# Mutating a nanobody against a thioredoxin-like protein

The target was a thioredoxin-like fold domain-containing protein from Betaproteobacteria.

Target sequence: MALDASVMRAQAKPMVVLYSQAECSWCEEARHYLVPMSTAPASRDHALFRQVNIDSEVTLTDFGGVRTTHRAFARARKVRLTPTVVLYDADGKQLGEAIVGMRLPDFYGQYIINAIEAARSTLKPH

Starting nanobody: EVQLLESGGGLVQAGDSLRLSCAASGRTSSIQSTGWFRQAPGKEREFVAAIVWSGGRTYYADSVKGRFTISRDNAKNTVYLQMNSLKPEDTAIYYCAASPGNLTDDEPIEEDFAYWGQGTQVTVSS

Backbone model:
């Protein structure tokens, strides 16, 4: 997270975080939308894409450079359900509302695209 | 949308057993977790039990562990609460609730659930 922050500031990019966990079939479905976005030219330049596993004690470094775990990172941000998609700025501030669960699977990709565009508008100066 | 219908409530004696059912209808493909909450007269609604549809992970409040069992019939979109060794303190309105996301390993709270039934009365006389 902290290493990504310099890129995010320089390019006015939000970070798209997928919160996931084991034994979560809709988390796998969410990855079906997010992984292609992270590699496709039209979307890979609009945001950074990362995954946090809320059931994992694996270490990560947060936006402030503080060492923590995936579980602790999610808990601090009050993420309680998976899949959940949240967009952040370089300081780790949430941009827009979280996309919680997968209530309308056929529209999930569009929800994420709209969230990225809204976040980019917030980050770009006039 | 999603409708939840509880059944199986009634008046029983202390020490008896009772089985509650929660039948889901409508857009049930959006349901990933189901839980039971209860509200006794003059008290706040409290968590009882929950089950994640994928993998069958279960959660119980300390007050009901060893006496209540939550289960799911995958074929019928129905969740059951088997209540054994009932006590007068179990007297409450029991609400079925459903969530569009997988629950974490923390005890579930009301905010985790988007869909609610109308409740069924359980009365345990001494």
């Amino acid at each position: 997270m902290a290493l990504d922050a310099s890129v995010m500031r320089a390019q006015a990019k939000p970070m798209v975080v997928l919160y996931s966990q084991a034994e979560c079939s809709w988390c796998e479905e969410a990855r079906h939308y997010l992984v292609p976005m992270s590699t496709a030219p039209a979307s890979r330049d609009h945001a950074l894409f990362r995954q946090v596993n809320i059931d994992s004690e694996v270490t990560l470094t947060d936006f402030g450079g503080v060492r923590t775990t995936h579980r602790a990172f999610a808990r601090a941000r009050k993420v309680r359900l998976t899949p959940t998609v949240v967009l952040y700025d370089a300081d780790g501030k949430q941009l827009g509302e979280a996309i919680v669960g997968m209530r309308l699977p056929d529209f999930y990709g569009q929800y994420i695209i709209n969230a990225i565009e809204a976040a980019r508008s917030t980050l770009k100066p006039h | 949308e999603v409708q939840l219908l509880e059944s199986g409530g009634g008046l029983v004696q202390a020490g008896d057993s009772l089985r509650l059912s929660c039948a889901a209808s409508g857009r049930t493909s959006s349901i990933q977790s189901t839980g039971w909450f209860r509200q006794a007269p003059g008290k706040e609604r409290e968590f009882v039990a929950a089950i994640v549809w994928s993998g069958g992970r279960t959660y119980y409040a300390d007050s009901v562990k060893g006496r209540f069992t939550i289960s799911r019939d995958n074929a019928k979109n129905t969740v059951y609460l088997q209540m054994n060794s009932l006590k007068p303190e179990d007297t409450a309105i029991y609400y079925c609730a459903a969530s569009p996301g997988n629950l974490t390993d923390d005890e579930p709270i009301e905010e985790d659930f988007a869909y609610w039934g109308q409740g069924t009365q359980v009365t345990v006389s001494s």

The site consisted mostly of target loops: Gln21 to Cys24, Ile54 and Asp55, Arg80 to Pro83, and Val100 to Leu104. Helices contributed Ser25, Trp26 and Arg71. The nanobody engaged it mainly through CDR3, its third binding loop. Numbering is sequential along each chain and follows no antibody scheme.

All structures and binding effects described here were predicted by computation, not measured. Each trial mutated the best design so far, called the parent.

## Trial 1

Asp106Glu lengthened a CDR3 residue that formed a salt bridge with target Arg75. The variant scored level with the parent and was not kept. Glutamate reached both Arg75 and Arg80 of the target, but the extra pairing brought no evident benefit.

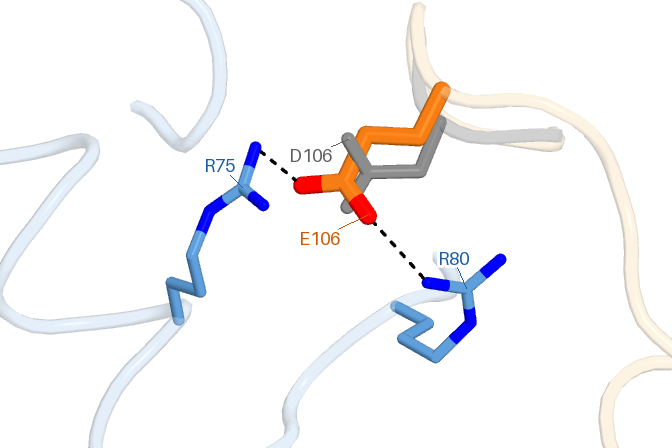
Asp106Glu beside target Arg75 and Arg80, with the old side chain gray, the new one orange and target residues blue. These views use one predicted model apiece and draw its polar contacts as dashes; a bond that most other predictions lack is treated as absent in the text.

## Trial 2

Asp105Lys reversed the charge of a CDR3 residue paired with target Arg71. It was predicted to bind better and became the parent. Lys105 lay against target Asp55 and made a backbone hydrogen bond to it, while binder Thr104 gained a backbone hydrogen bond with target Arg80. Binder Pro100 shifted from target Arg103 to Leu81. A positive residue near the acidic Asp55 may have seated the loop more favorably.

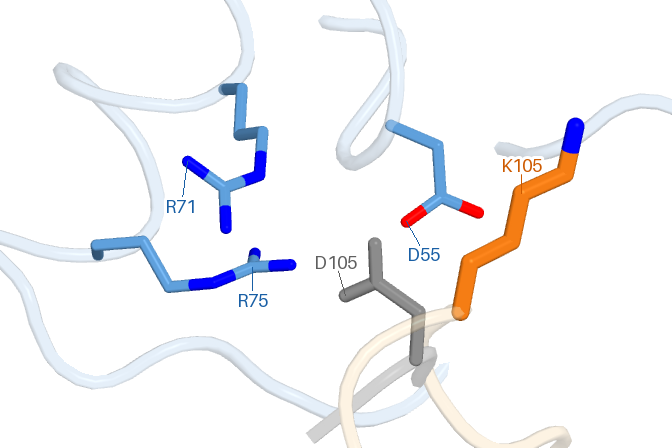
Asp105Lys with target Asp55, Arg71 and Arg75.

## Trial 3

Arg57Leu changed a CDR2 residue that grazed target Gln21, and Pro100Trp replaced the proline resting on target Leu81. The pair scored below the parent. Leu57 found no lasting partner, whereas Trp100 made backbone hydrogen bonds and packing contacts along target Val100 to Arg103. However, binder residues 104 to 106 lost bonds to target Arg80, Asp55 and Arg71, which may have outweighed those gains.

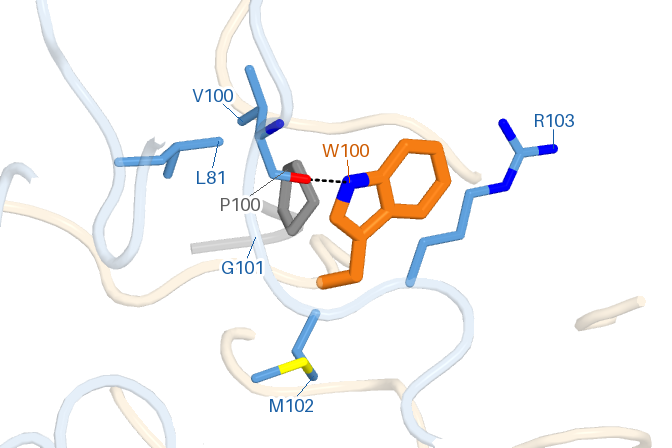
Pro100Trp with target Leu81 and Val100 to Arg103.

## Trial 4

Ser30Arg altered a CDR1 residue lying against target Arg103, and Tyr115Phe altered a CDR3 residue with no consistent target contact. Predicted binding was essentially unchanged, so the parent stayed. Arg30 put a like charge near target Arg103 while binder Arg27 ceased to do so, perhaps exchanging one repulsion for another. Phe115 remained unengaged.

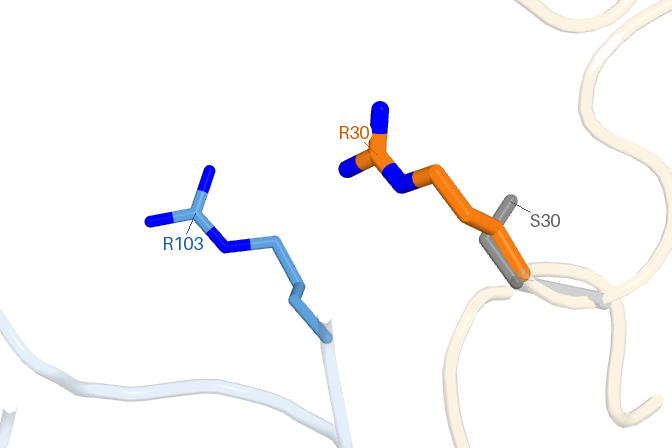
Ser30Arg with target Arg103.

## Trial 5

Ser30Lys replaced the same serine beside target Arg103, this time alone. It scored about the same as the parent and was set aside. Lysine only brushed the arginine, suggesting that the serine's contact mattered little.

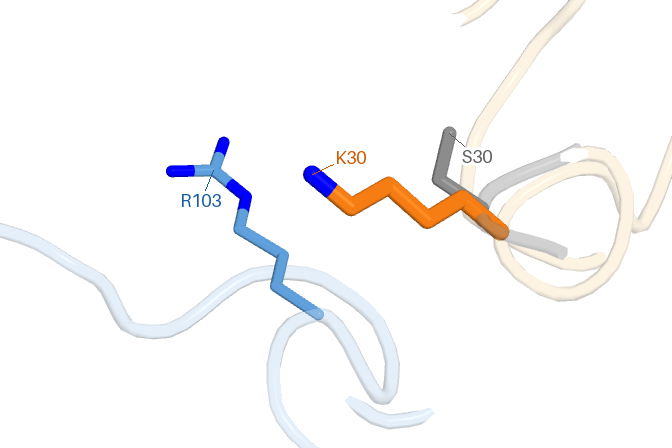
Ser30Lys with target Arg103.

## Trial 6

Ser99Tyr enlarged a CDR3 residue in light contact with target Leu81. The variant scored far below the parent. It could not be placed reliably on the target, so its contacts were unknown. The aromatic ring may have been too large for this part of the loop.

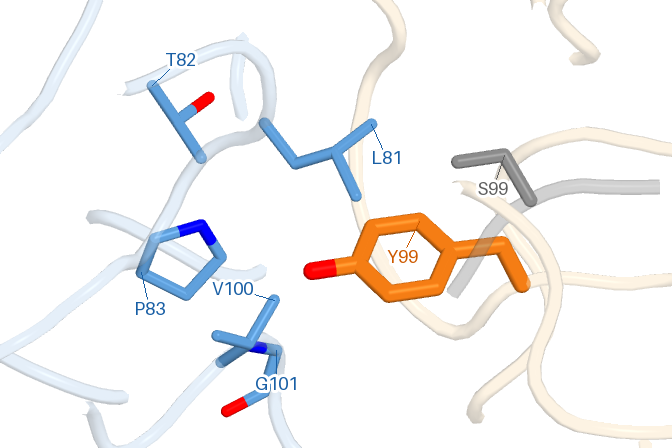
Ser99Tyr with target Leu81 to Pro83, Val100 and Gly101.

## Trial 7

Pro100Ala removed the proline against target Leu81, while Asp106Tyr removed an acid that bridged target Arg71 and Arg75. Predicted binding was far worse, and no dependable model of the complex emerged. Lost charge pairing or a looser loop could have been responsible, but the effects were not separated.

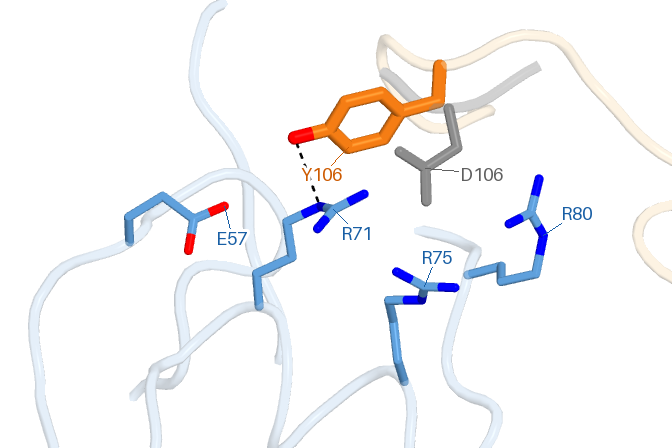
Asp106Tyr with target Glu57, Arg71, Arg75 and Arg80.

## Trial 8

Gln32Phe changed the CDR1 contact with target Trp26. It came with Thr104Val, at a residue that touched target Ile54, Arg75 and Arg80 and bonded to the Arg80 backbone. Together they scored far below the parent. The binding geometry became uncertain, leaving no contacts to explain the cost of these two hydrophobic replacements.

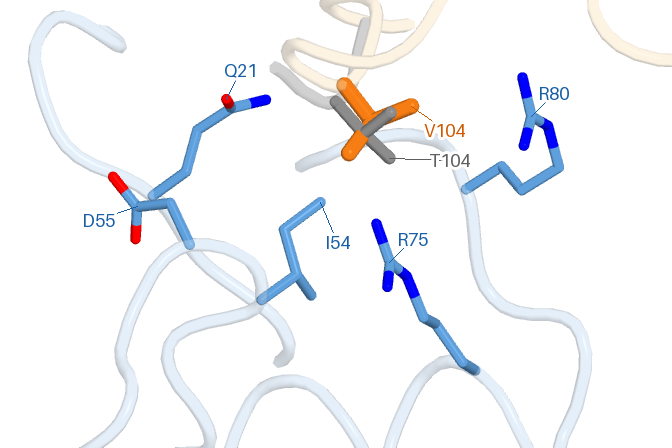
Thr104Val with target Ile54, Arg75 and Arg80.

## Trial 9

Ser29Gln replaced a CDR1 serine that skimmed target Arg103, and Ser54Gly removed a CDR2 side chain hydrogen-bonded to target Ser25. The result was roughly a tie, and the parent was retained. Gln29 lightly met target Trp26, while Gly54 had no stable contact. The bond to Ser25 therefore appeared dispensable.

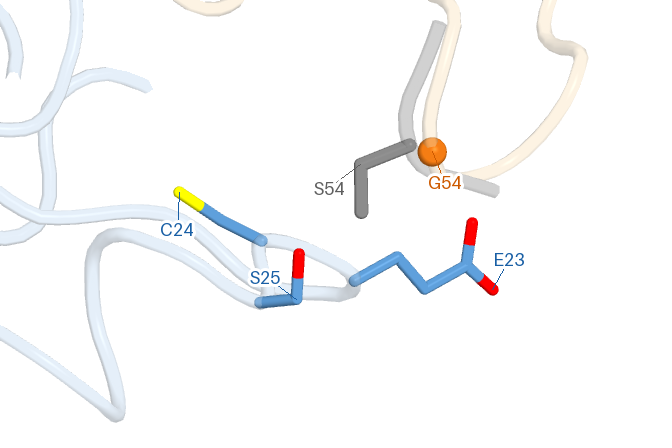
Ser54Gly with target Glu23, Cys24 and Ser25.

## Trial 10

Thr104Val again changed the residue against target Ile54, Arg75 and Arg80, now with Lys105Ser at the contact with target Asp55. This design was predicted to bind worse. Val104 kept the backbone bond to target Arg80 and added packing on Leu81 and Thr82. However, Ser105 left Asp55, and binder Leu103 lost its backbone bond to target Gln21. Those losses plausibly outweighed the new contacts, though neither mutation could be blamed alone.

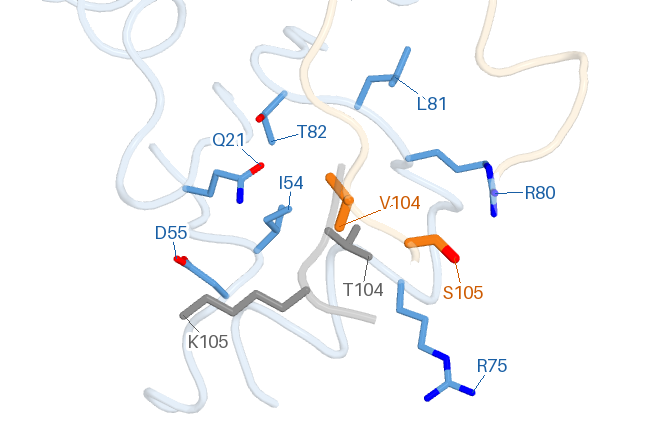
Thr104Val and Lys105Ser with target Gln21, Ile54, Asp55 and Arg80 to Thr82.

## Trial 11

Ser54Ile replaced the serine bonded to target Ser25. Asn102Thr changed a CDR3 residue that touched target Cys24 and paired with the backbone of Thr82. The variant scored above the parent, and both mutations were carried forward.

Ile54 packed against target Trp26. Thr102 kept the Thr82 bond and added a backbone bond to target Gln21, which binder Arg57 now also hydrogen-bonded. Nonpolar packing on the tryptophan, the richer polar network, or both may have compensated for the lost hydrogen bond between binder Lys105 and target Asp55.

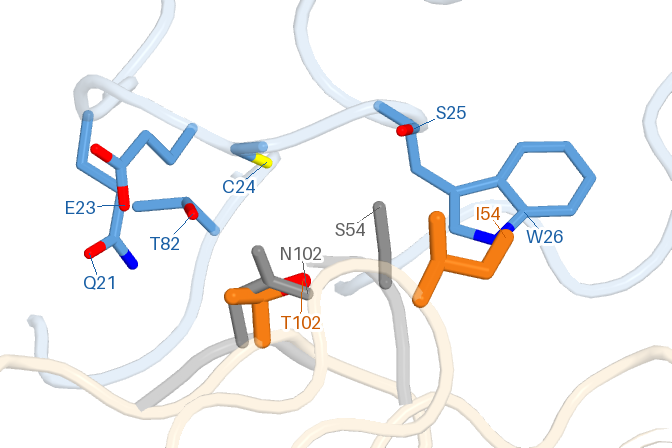
Asn102Thr and Ser54Ile with target Gln21, Glu23 to Trp26, and Thr82.

## Trial 12

Ser30Thr modified the contact with target Arg103, and Leu103Tyr changed a residue whose backbone bonded to target Gln21. The pair was predicted to bind far worse, with no trustworthy placement on the target. Since binder position 30 had tolerated larger residues, tyrosine in the middle of CDR3 was the likelier cause, though it was not tested alone.

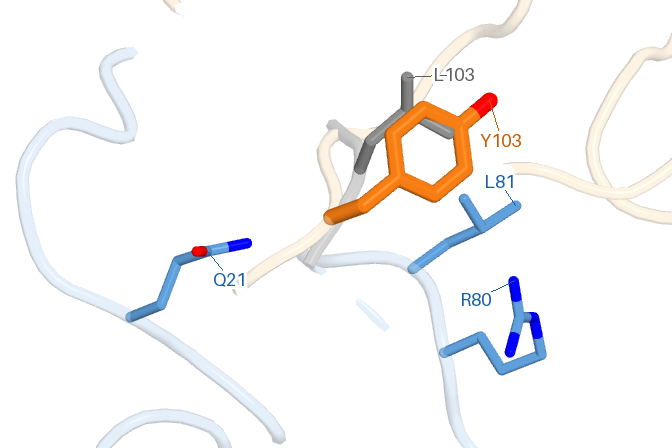
Leu103Tyr with target Gln21, Arg80 and Leu81.

## Trial 13

Thr102Tyr changed the residue bonded to target Gln21 and Thr82, while Asp112Tyr replaced an acid paired with target Arg80. This combination scored far below the parent and gave no reliable bound structure. Crowding at binder position 102 and loss of the salt bridge were both possible causes.

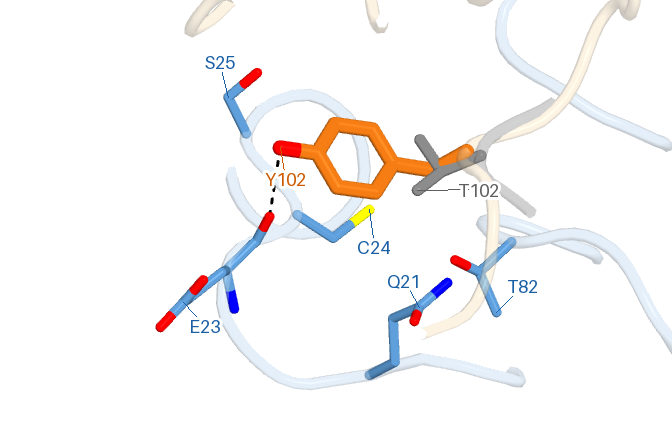
Thr102Tyr with target Gln21, Glu23 to Ser25, and Thr82.

## Trial 14

Pro100Leu replaced a proline that by now only grazed target Val100 to Met102, and Ile109Leu reshaped a side chain lying on target Arg80. The design was predicted to bind better and became the parent. Leu100 remained at the fringe of the interface and Leu109 still lay on Arg80, while binder Ser30 and Lys105 lost packing contacts. The contacts did not explain the improvement.

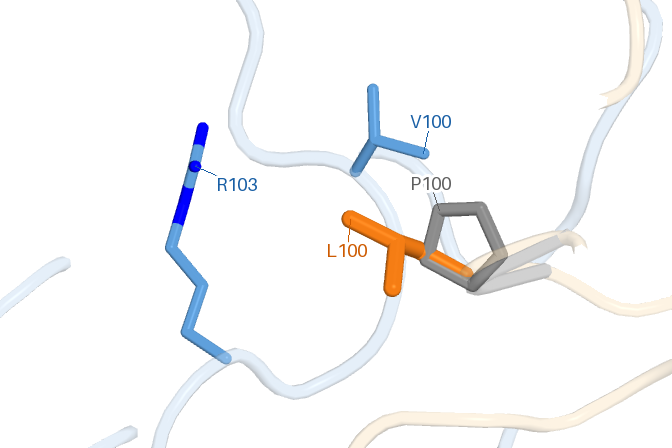
Pro100Leu with target Val100 and Arg103.

## Trial 15

Thr104Ala trimmed a side chain that rested against target Ile54 and Arg80. It scored above the parent and was kept. Alanine gave up that packing but restored the backbone hydrogen bond with target Arg80 seen in an earlier parent. In this version of the loop, a smaller side chain probably let the two backbones approach more easily.

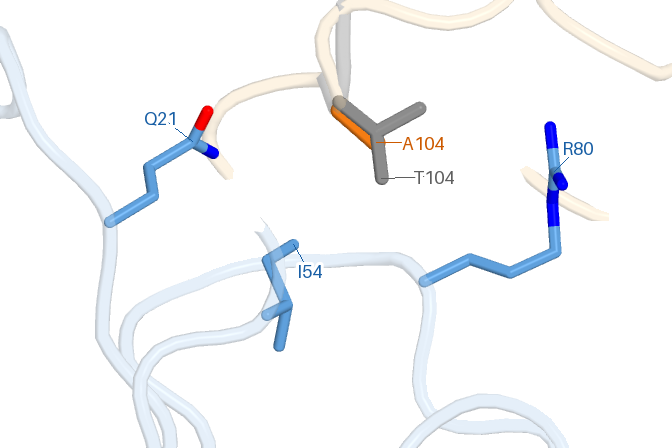
Thr104Ala with target Gln21, Ile54 and Arg80.

## The final design and what the target wants

The best design came from trial 15 and scored far above the start, with a confidently predicted interface. It carried Ser54Ile, Pro100Leu, Asn102Thr, Thr104Ala, Asp105Lys and Ile109Leu.

Final sequence: EVQLLESGGGLVQAGDSLRLSCAASGRTSSIQSTGWFRQAPGKEREFVAAIVWIGGRTYYADSVKGRFTISRDNAKNTVYLQMNSLKPEDTAIYYCAASLGTLAKDEPLEEDFAYWGQGTQVTVSS

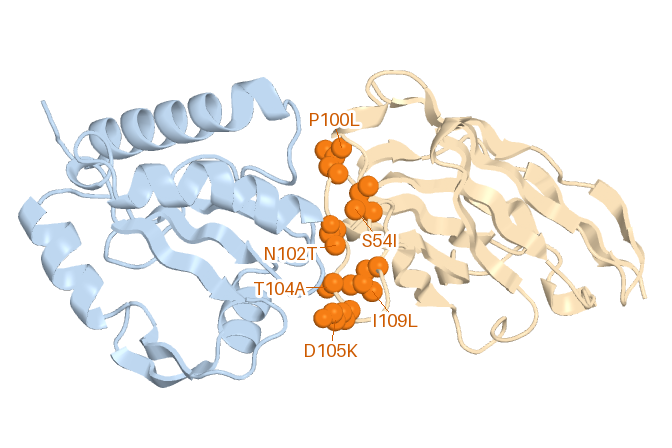
The final complex, with the target pale blue, the binder pale orange and the mutated side chains as orange spheres.

The predictions favored a CDR3 whose backbone at positions 102 to 104 hydrogen-bonded to target Gln21, Thr82 and Arg80. Threonine, leucine and alanine suited those three binder positions, respectively. Nearby charges matched their local partners: binder Lys105 with target Asp55, binder Asp106 with target Arg71, and binder Glu111 and Asp112 with target Arg80, against which binder Leu109 also packed.

Outside CDR3, binder Gln32 and Ile54 covered target Trp26 and Ser25, and binder Arg57 engaged target Gln21 and Glu23. Of the retained mutations, only Asp105Lys and Thr104Ala improved predicted binding in isolation; the rest were tested in pairs.

The clearest thing to avoid was new aromatic bulk in the contacting stretch of CDR3. Every design with tyrosine or tryptophan at position 99, 100, 102, 103, 106 or 112 scored below its parent, although most carried a second mutation. So did both designs with valine at 104. Overall, the predictions favored preserving the loop's backbone bonds and charge pairs over simply adding contacts.